The target is an Ig-like C2-type domain of human myomesin-3: PYFERPLQWKVTEDCQVQLTCKVTNTKKETRFQWFFQRAEMPDGQYDPETGTGLLCIEELSKKDKGIYRAMVSDDRGEDDTILDLT

The starting binder is a 126-residue nanobody: EVQLQASGGGLVQAGGSLRLSCAASGRTSSILTSAWFRQAPGKEREFVTAIAGSGLLTSYTDSVKGRFTISRDNAKNTVYLEMNSLKPEDTAVYYCATDTTGTGYGPMDEDDYDYWGQGTQVTVSS

The two are predicted to dock like this:
């Protein structure tokens, strides 16, 4: 699997910052993980039907600034994408 | 509805500077992201820079990093593009655009923006 669209920021009505990305070439056992400052984040979303990763920060603060990483993997290989929000 | 007026373009020698302005009117409180795009003759319009409505986040295309600065003045509902160390390849019509819907993928995508200004010509001579 690999990222068709890398991590980017987006502003929405509800999220001062929304992080988005898109994965392709996935299968049922493909795993997707979100990380902030090297720690895994359970709050991030992934839709395996569309390959879309999404993380909403409703109100951005200085503690939310840092390095975000999304990672996708299965038995065929892995890929990641990094966005520096500083 | 949002209306955008871009201004500040002109003719400048390589190494020079210009400041572009994009004044917004209408329902300006709905603006979530503002951006500058540019189109050189015979080329496709390309992303230059974007700024979040809060002013807290910016993005720049690689070719302008360190030379261009986007900023905003909320009291005037105006976004600025300060262009320094200009090169002949920066010659283009510069368009400002706003996203009021928050849909789409991200700030570099032309299709994210629902309102566009008429553009202002920047010409950099060698």
């Amino acid at each position: 699997p690999y990222f068709e669209r890398p991590l980017q920021w987006k502003v929405t009505e509800d999220c001062q910052v929304q992080l988005t990305c898109k994965v392709t070439n996935t299968k049922k056992e493909t795993r997707f993980q979100w990380f902030f400052q090297r720690a895994e984040m359970p709050d991030g979303q992934y839709d395996p039907e569309t390959g879309t990763g999404l993380l909403c920060i409703e109100e951005l603060s200085k503690k939310d600034k840092g390095i975000y990483r999304a990672m996708v993997s299965d038995d065929r290989g892995e890929d990641d994408t990094i966005l520096d929000l500083t | 509805e949002v209306q955008l007026q871009a201004s500040g373009g002109g003719l400048v020698q390589a190494g020079g500077s210009l400041r572009l302005s994009c004044a917004a009117s209408g329902r300006t409180s709905s603006i979530l992201t503002s951006a500058w795009f540019r189109q050189a003759p015979g080329k496709e319009r390309e992303f230059v820079t974007a700024i979040a409505g809060s002013g807290l986040l910016t993005s720049y295309t690689d070719s302008v990093k360190g030379r261009f600065t986007i900023s905003r003045d909320n009291a005037k509902n105006t976004v600025y593009l300060e262009m320094n160390s200009l090169k002949p390849e920066d010659t283009a019509v510069y368009y400002c655009a706003t996203d009021t819907t928050g849909t789409g993928y991200g700030p570099m995508d032309e299709d994210d923006y629902d309102y566009w200004g008429q553009g202002t010509q920047v010409t950099v001579s060698s």

The site centres on the target's R5 to E13 stretch, with V17, T20 and C21 on a nearby strand. The nanobody's CDR1 touches target V11 and T12, CDR2 gathers around target W9, and CDR3 reaches across target R5, Q8, K10 and T20. Numbering is sequential along each chain, so it differs from standard antibody schemes. Nobody has measured binding here; every structure and outcome comes from a prediction model.

Trial 1 makes the swaps L56Y and M108I in the starting binder and scores above it. In CDR2, L56 rested on target L60, while the tyrosine lies against target Q16 and hydrogen bonds to its backbone. In CDR3, I108 keeps methionine's contact with target Q8 and adds a backbone hydrogen bond. Either new bond could be helping. This design becomes the parent, the running best on which further swaps are made.

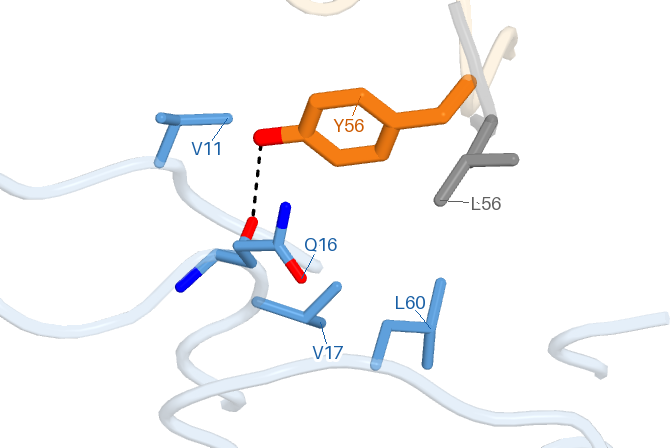
L56Y near target V11, Q16, V17 and L60, with the old side chain gray, the new one orange and target residues blue. In every panel, a dashed line is a polar contact in that particular model; the description keeps to bonds found in a majority of the models.

Trial 2 combines S59E, P107V and D112S, and the calculation favors it. Binder E59 hydrogen bonds to target W9, as serine did. V107 pairs backbone to backbone with that tryptophan and packs against target K10. Valine has the backbone NH that proline lacks, which plausibly lets CDR3 lie closer along the strand. Binder positions 99 and 112 lose their salt bridges to K10, but G102 and G104 gain backbone hydrogen bonds to it. All three swaps carry forward.

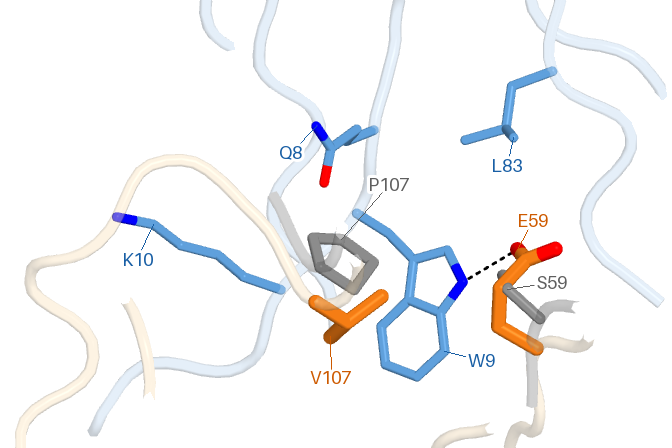
P107V and S59E beside target Q8, W9, K10 and L83.

With G106Q and I108T, trial 3 has much lower predicted affinity than the parent. Glutamine reaches the backbone of target P6 and T20, which glycine did not. However, the smaller, polar T108 nearly lets go of target Q8, and CDR2 loses its hydrogen bonds to target Q16 and W9. Those losses may outweigh the gains, and the parent stays.

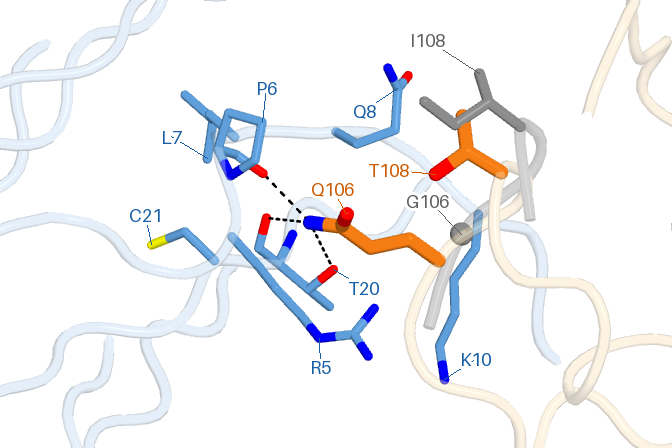
G106Q and I108T with target R5, P6, Q8 and T20.

Trial 4, V107P with I108L, also falls far below the parent. Binder L108 makes the same contacts with target Q8 as isoleucine. Proline still touches target Q8 and W9 but gives up valine's backbone hydrogen bonds to them, making it the likelier culprit.

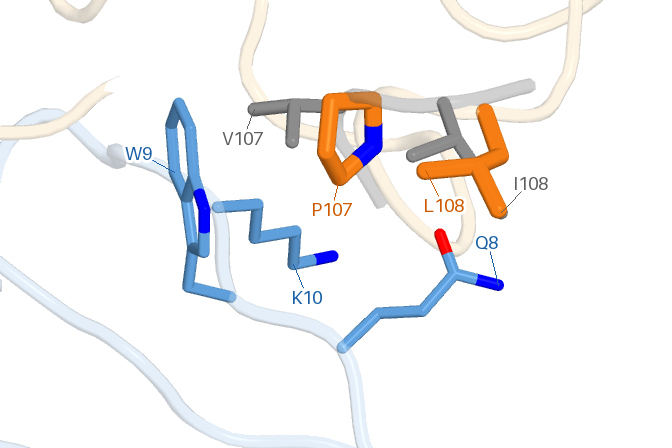
V107P and I108L against target Q8, W9 and K10.

Y56N and Y105G make trial 5 less likely to bind, by the model. The short asparagine only grazes target Q16. Binder Y105 covered target R5, Q8, T20 and C21, and glycine leaves just a backbone hydrogen bond to T20. Both swaps remove an aromatic ring, so lost packing is a reasonable explanation.

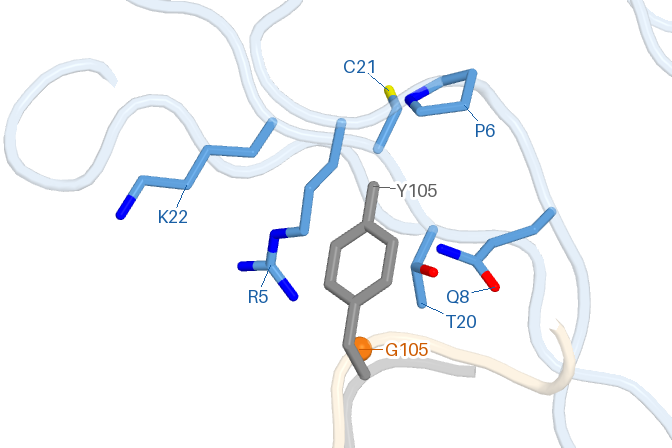
Y105G among target R5, P6, Q8, T20, C21 and K22.

Trial 6 pairs G102L with Y105Q and underperforms in silico. Leucine keeps the backbone hydrogen bond to target K10 and reaches target T12 and E13, though binder L32 loses T12. Glutamine holds target R5 and T20 but covers less of the patch than tyrosine, again suggesting that a ring suits this position.

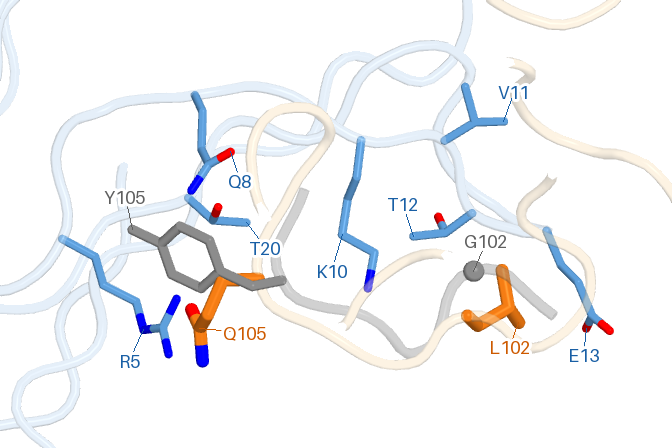
Y105Q and G102L with target R5, K10, T12, E13 and T20.

In trial 7, A52W and D109L are strongly disfavored. The model cannot place the binder reliably, so only the parent's contacts offer clues. Binder A52 sits against target W9, where a second tryptophan may not fit, and leucine cannot replace the salt bridge from binder D109 to target R5.

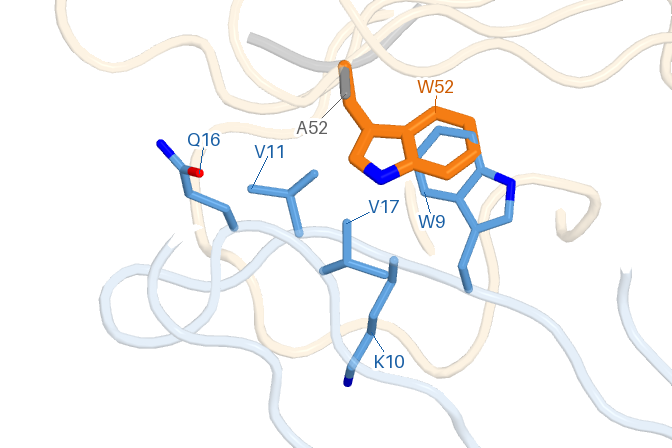
A52W, laid onto the parent's pose, near target W9, K10, V11, Q16 and V17.

Trial 8 tries G106D and V107P, and predicted affinity drops sharply. Aspartate touches target Q8, but proline removes the backbone pairing with target W9, and binder Y105 loses its hydrogen bonds to target R5 and P6. The echo of trial 4 strengthens the case against proline here, although aspartate may share the blame.

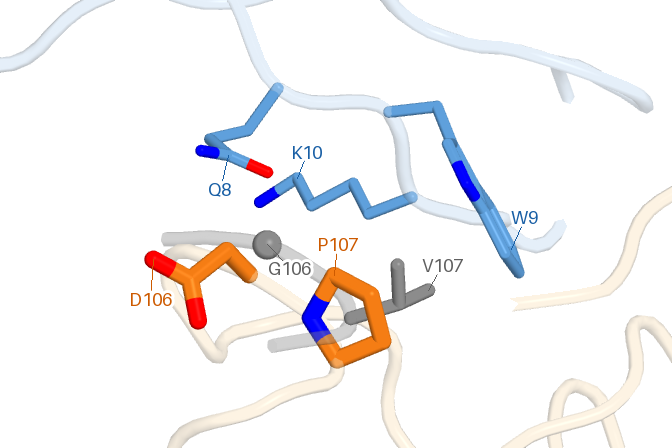
G106D and V107P beside target Q8, W9 and K10.

A52H plus T58I, in trial 9, scores far below the parent. Binder position 58 hardly meets the target with either side chain. Histidine adds contact with target V11 and a hydrogen bond to the target Q16 backbone, but binder Y56 loses Q16 and L32 loses target T12. A larger residue at 52 seems to displace its neighbours.

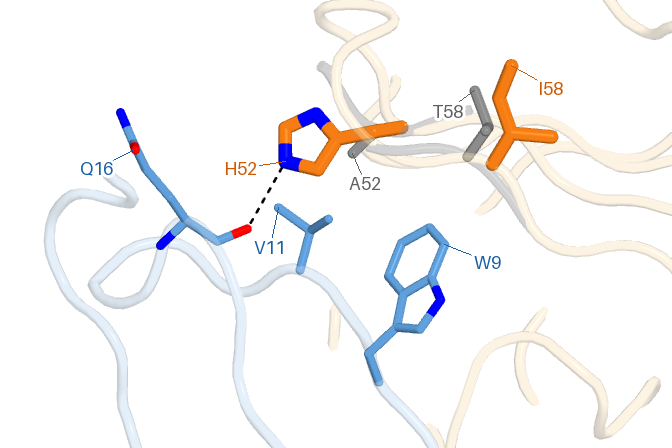
A52H and T58I with target W9, V11 and Q16.

Trial 10 brings Y105F and G106Q, and it outperforms the parent in silico. Phenylalanine keeps a ring on target R5, T20 and C21 while shedding most of tyrosine's hydrogen bonding. Q106 hydrogen bonds to target R5 and the backbone of P6 and T20, and packs on Q8. Binder V107 and I108 lose their backbone bonds to Q8, but the pairing with target W9 survives.

G106Q also appeared in trial 3, so its context apparently matters. Glutamine may work better when no tyrosine competes for the same backbone groups, or I108T may have caused that earlier drop. This design is the new parent.

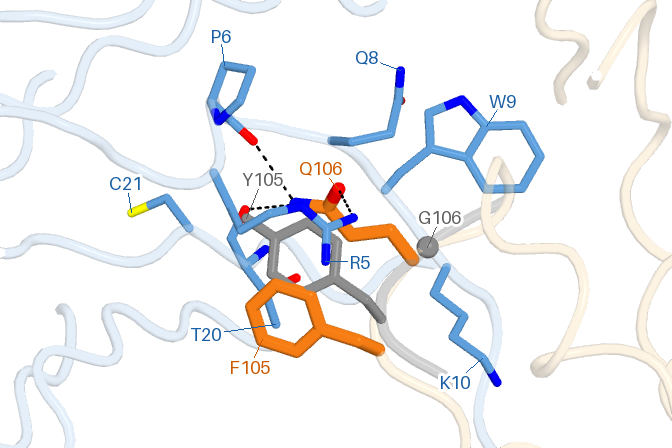
Y105F and G106Q among target R5, P6, Q8, T20 and C21.

Trial 11 introduces L32I, T33F and T103Q, and is much less likely to bind, by the model. No dependable pose emerges. In the parent, binder L32 lies on target V11 and T12, while T33 and T103 only brush the surface. Enlarging those threonines could cause crowding, but the swaps cannot be separated.

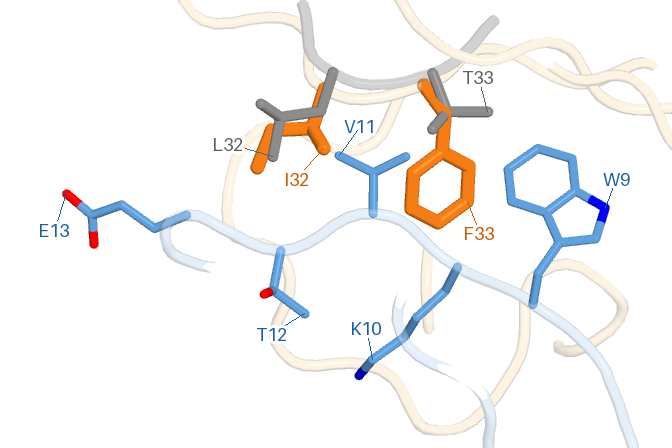
L32I and T33F near target W9, K10, V11 and T12.

For trial 12 the swaps are T33V and F105Y, and the calculation heavily disfavors them. Valine gains contact with target V11 as binder L32 loses target T12. Tyrosine still packs on target R5 and T20, and hydrogen bonds to the C21 backbone. These modest shifts do not explain so large a drop, though Y105 alongside Q106 also fared badly in trial 3.

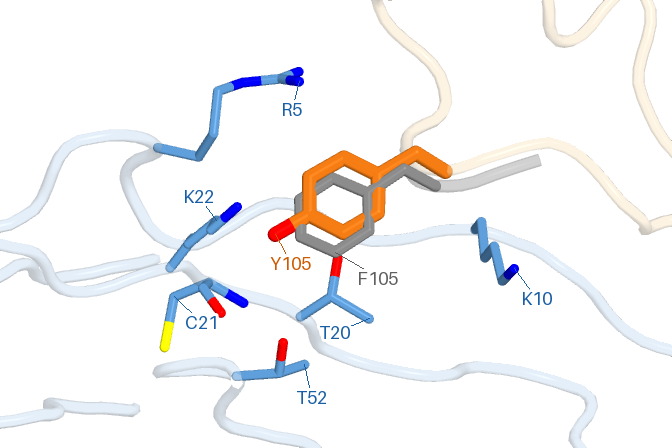
F105Y with target R5, T20, C21 and K22.

Trial 13, with T33M and E59Q, lands far below the parent's score. Methionine spreads over target W9, K10 and V11, and binder L32 again loses target T12. Q59 keeps the hydrogen bond to W9 and adds one to target Q8. The contacts look richer, so they offer little explanation; a disturbed CDR1 or the lost negative charge may matter.

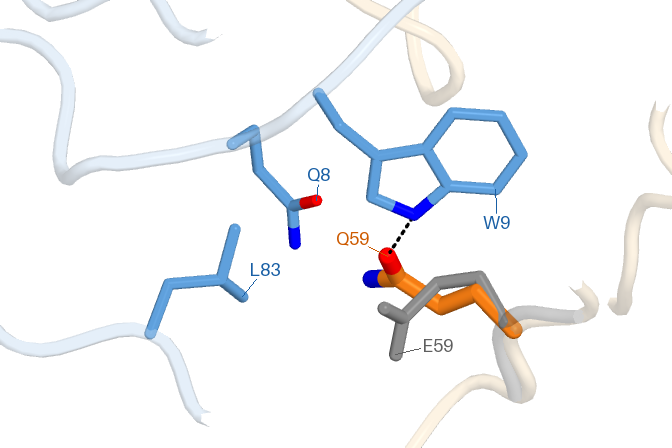
E59Q beside target Q8, W9 and L83.

E59Y, G104D and S112W give trial 14 far lower predicted affinity. The model settles on no convincing complex. The swaps replace the binder glutamate that hydrogen bonds to target W9 and enlarge two small binder residues near target K10. Crowding or lost loop flexibility is plausible, but unconfirmed.

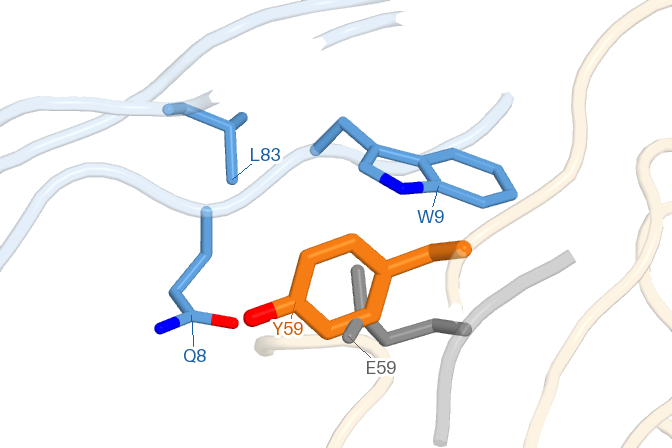
E59Y with target Q8, W9 and L83.

Trial 15 tests Y56L with E59R and underperforms badly in silico. Here too the pose is uncertain. Leucine lacks the hydroxyl that could bond to the target Q16 backbone, and arginine reverses the charge beside target Q8 and W9. The starting binder docked with L56, which casts more suspicion on arginine.

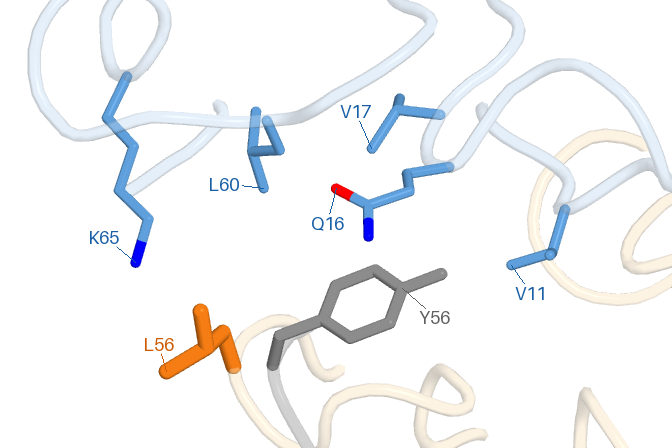
Y56L, laid onto the parent's pose, near target V11, Q16, V17 and L60.

In trial 16, L32N and L57T leave the binder far less likely to bind, by the model. Binder L32 covered target V11 and T12, and L57 packed against target W9, V17 and L85. Neither polar replacement keeps a stable contact, and hydrogen bonds to target Q16 and K10 go too. The leucines probably act as hydrophobic anchors, so the parent stands.

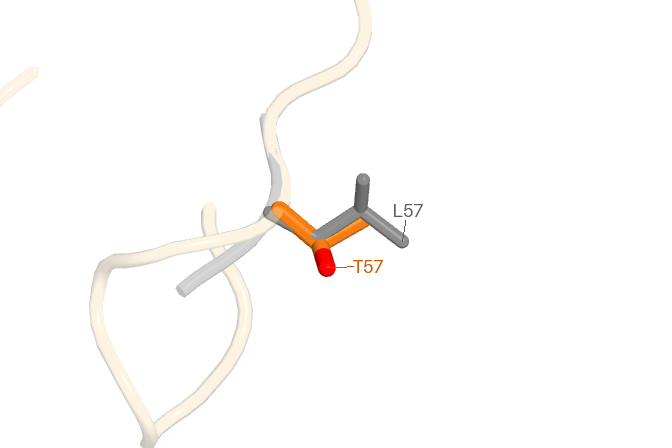
L57T, with the parent laid onto the new pose and no target residue close enough to draw.

The best design overall comes from trial 10 and carries L56Y, S59E, Y105F, G106Q, P107V, M108I and D112S. It scores far above the start, with a confidently predicted interface in which binder D99 again forms a salt bridge to target K10.

Its sequence is: EVQLQASGGGLVQAGGSLRLSCAASGRTSSILTSAWFRQAPGKEREFVTAIAGSGYLTEYTDSVKGRFTISRDNAKNTVYLEMNSLKPEDTAVYYCATDTTGTGFQVIDEDSYDYWGQGTQVTVSS

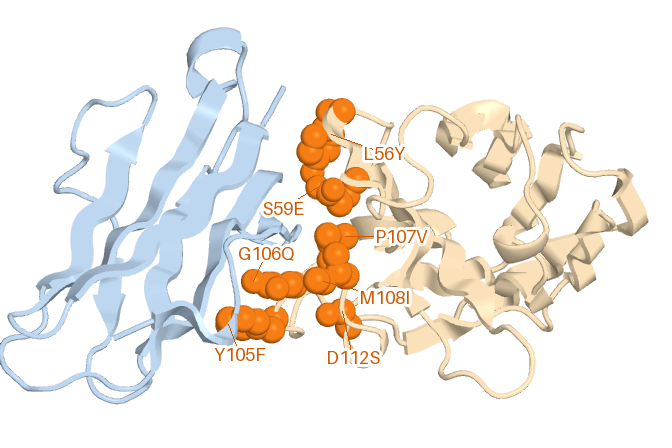
The final complex, with the target pale blue, the binder pale orange and side chains that differ from the start as orange spheres.

So what does this target want? Every trial changed several residues, so individual preferences are inferences, but the predictions favor a binder that surrounds target W9. That means a small alanine at binder position 52, a hydrophobic leucine at 57, a hydrogen-bonding glutamate at 59, and a valine at 107 whose backbone can pair with the strand. On the flanks, they favor binder L32 over target V11 and T12, and binder Y56 against target Q16.

Along CDR3, the predictions favor an aromatic ring at 105 over target R5, T20 and C21, ideally phenylalanine with a glutamine at 106 to supply hydrogen bonds. Binder I108 covers target Q8, while binder D99 and D109 complement target K10 and R5.

The predictions argue against proline at binder position 107, bulk at 52, replacing T33, losing the ring at 105, and polar substitutes for the leucines at 32 and 57. Extra contacts from a new side chain are a poor guide on their own, so check whether its neighbours keep theirs.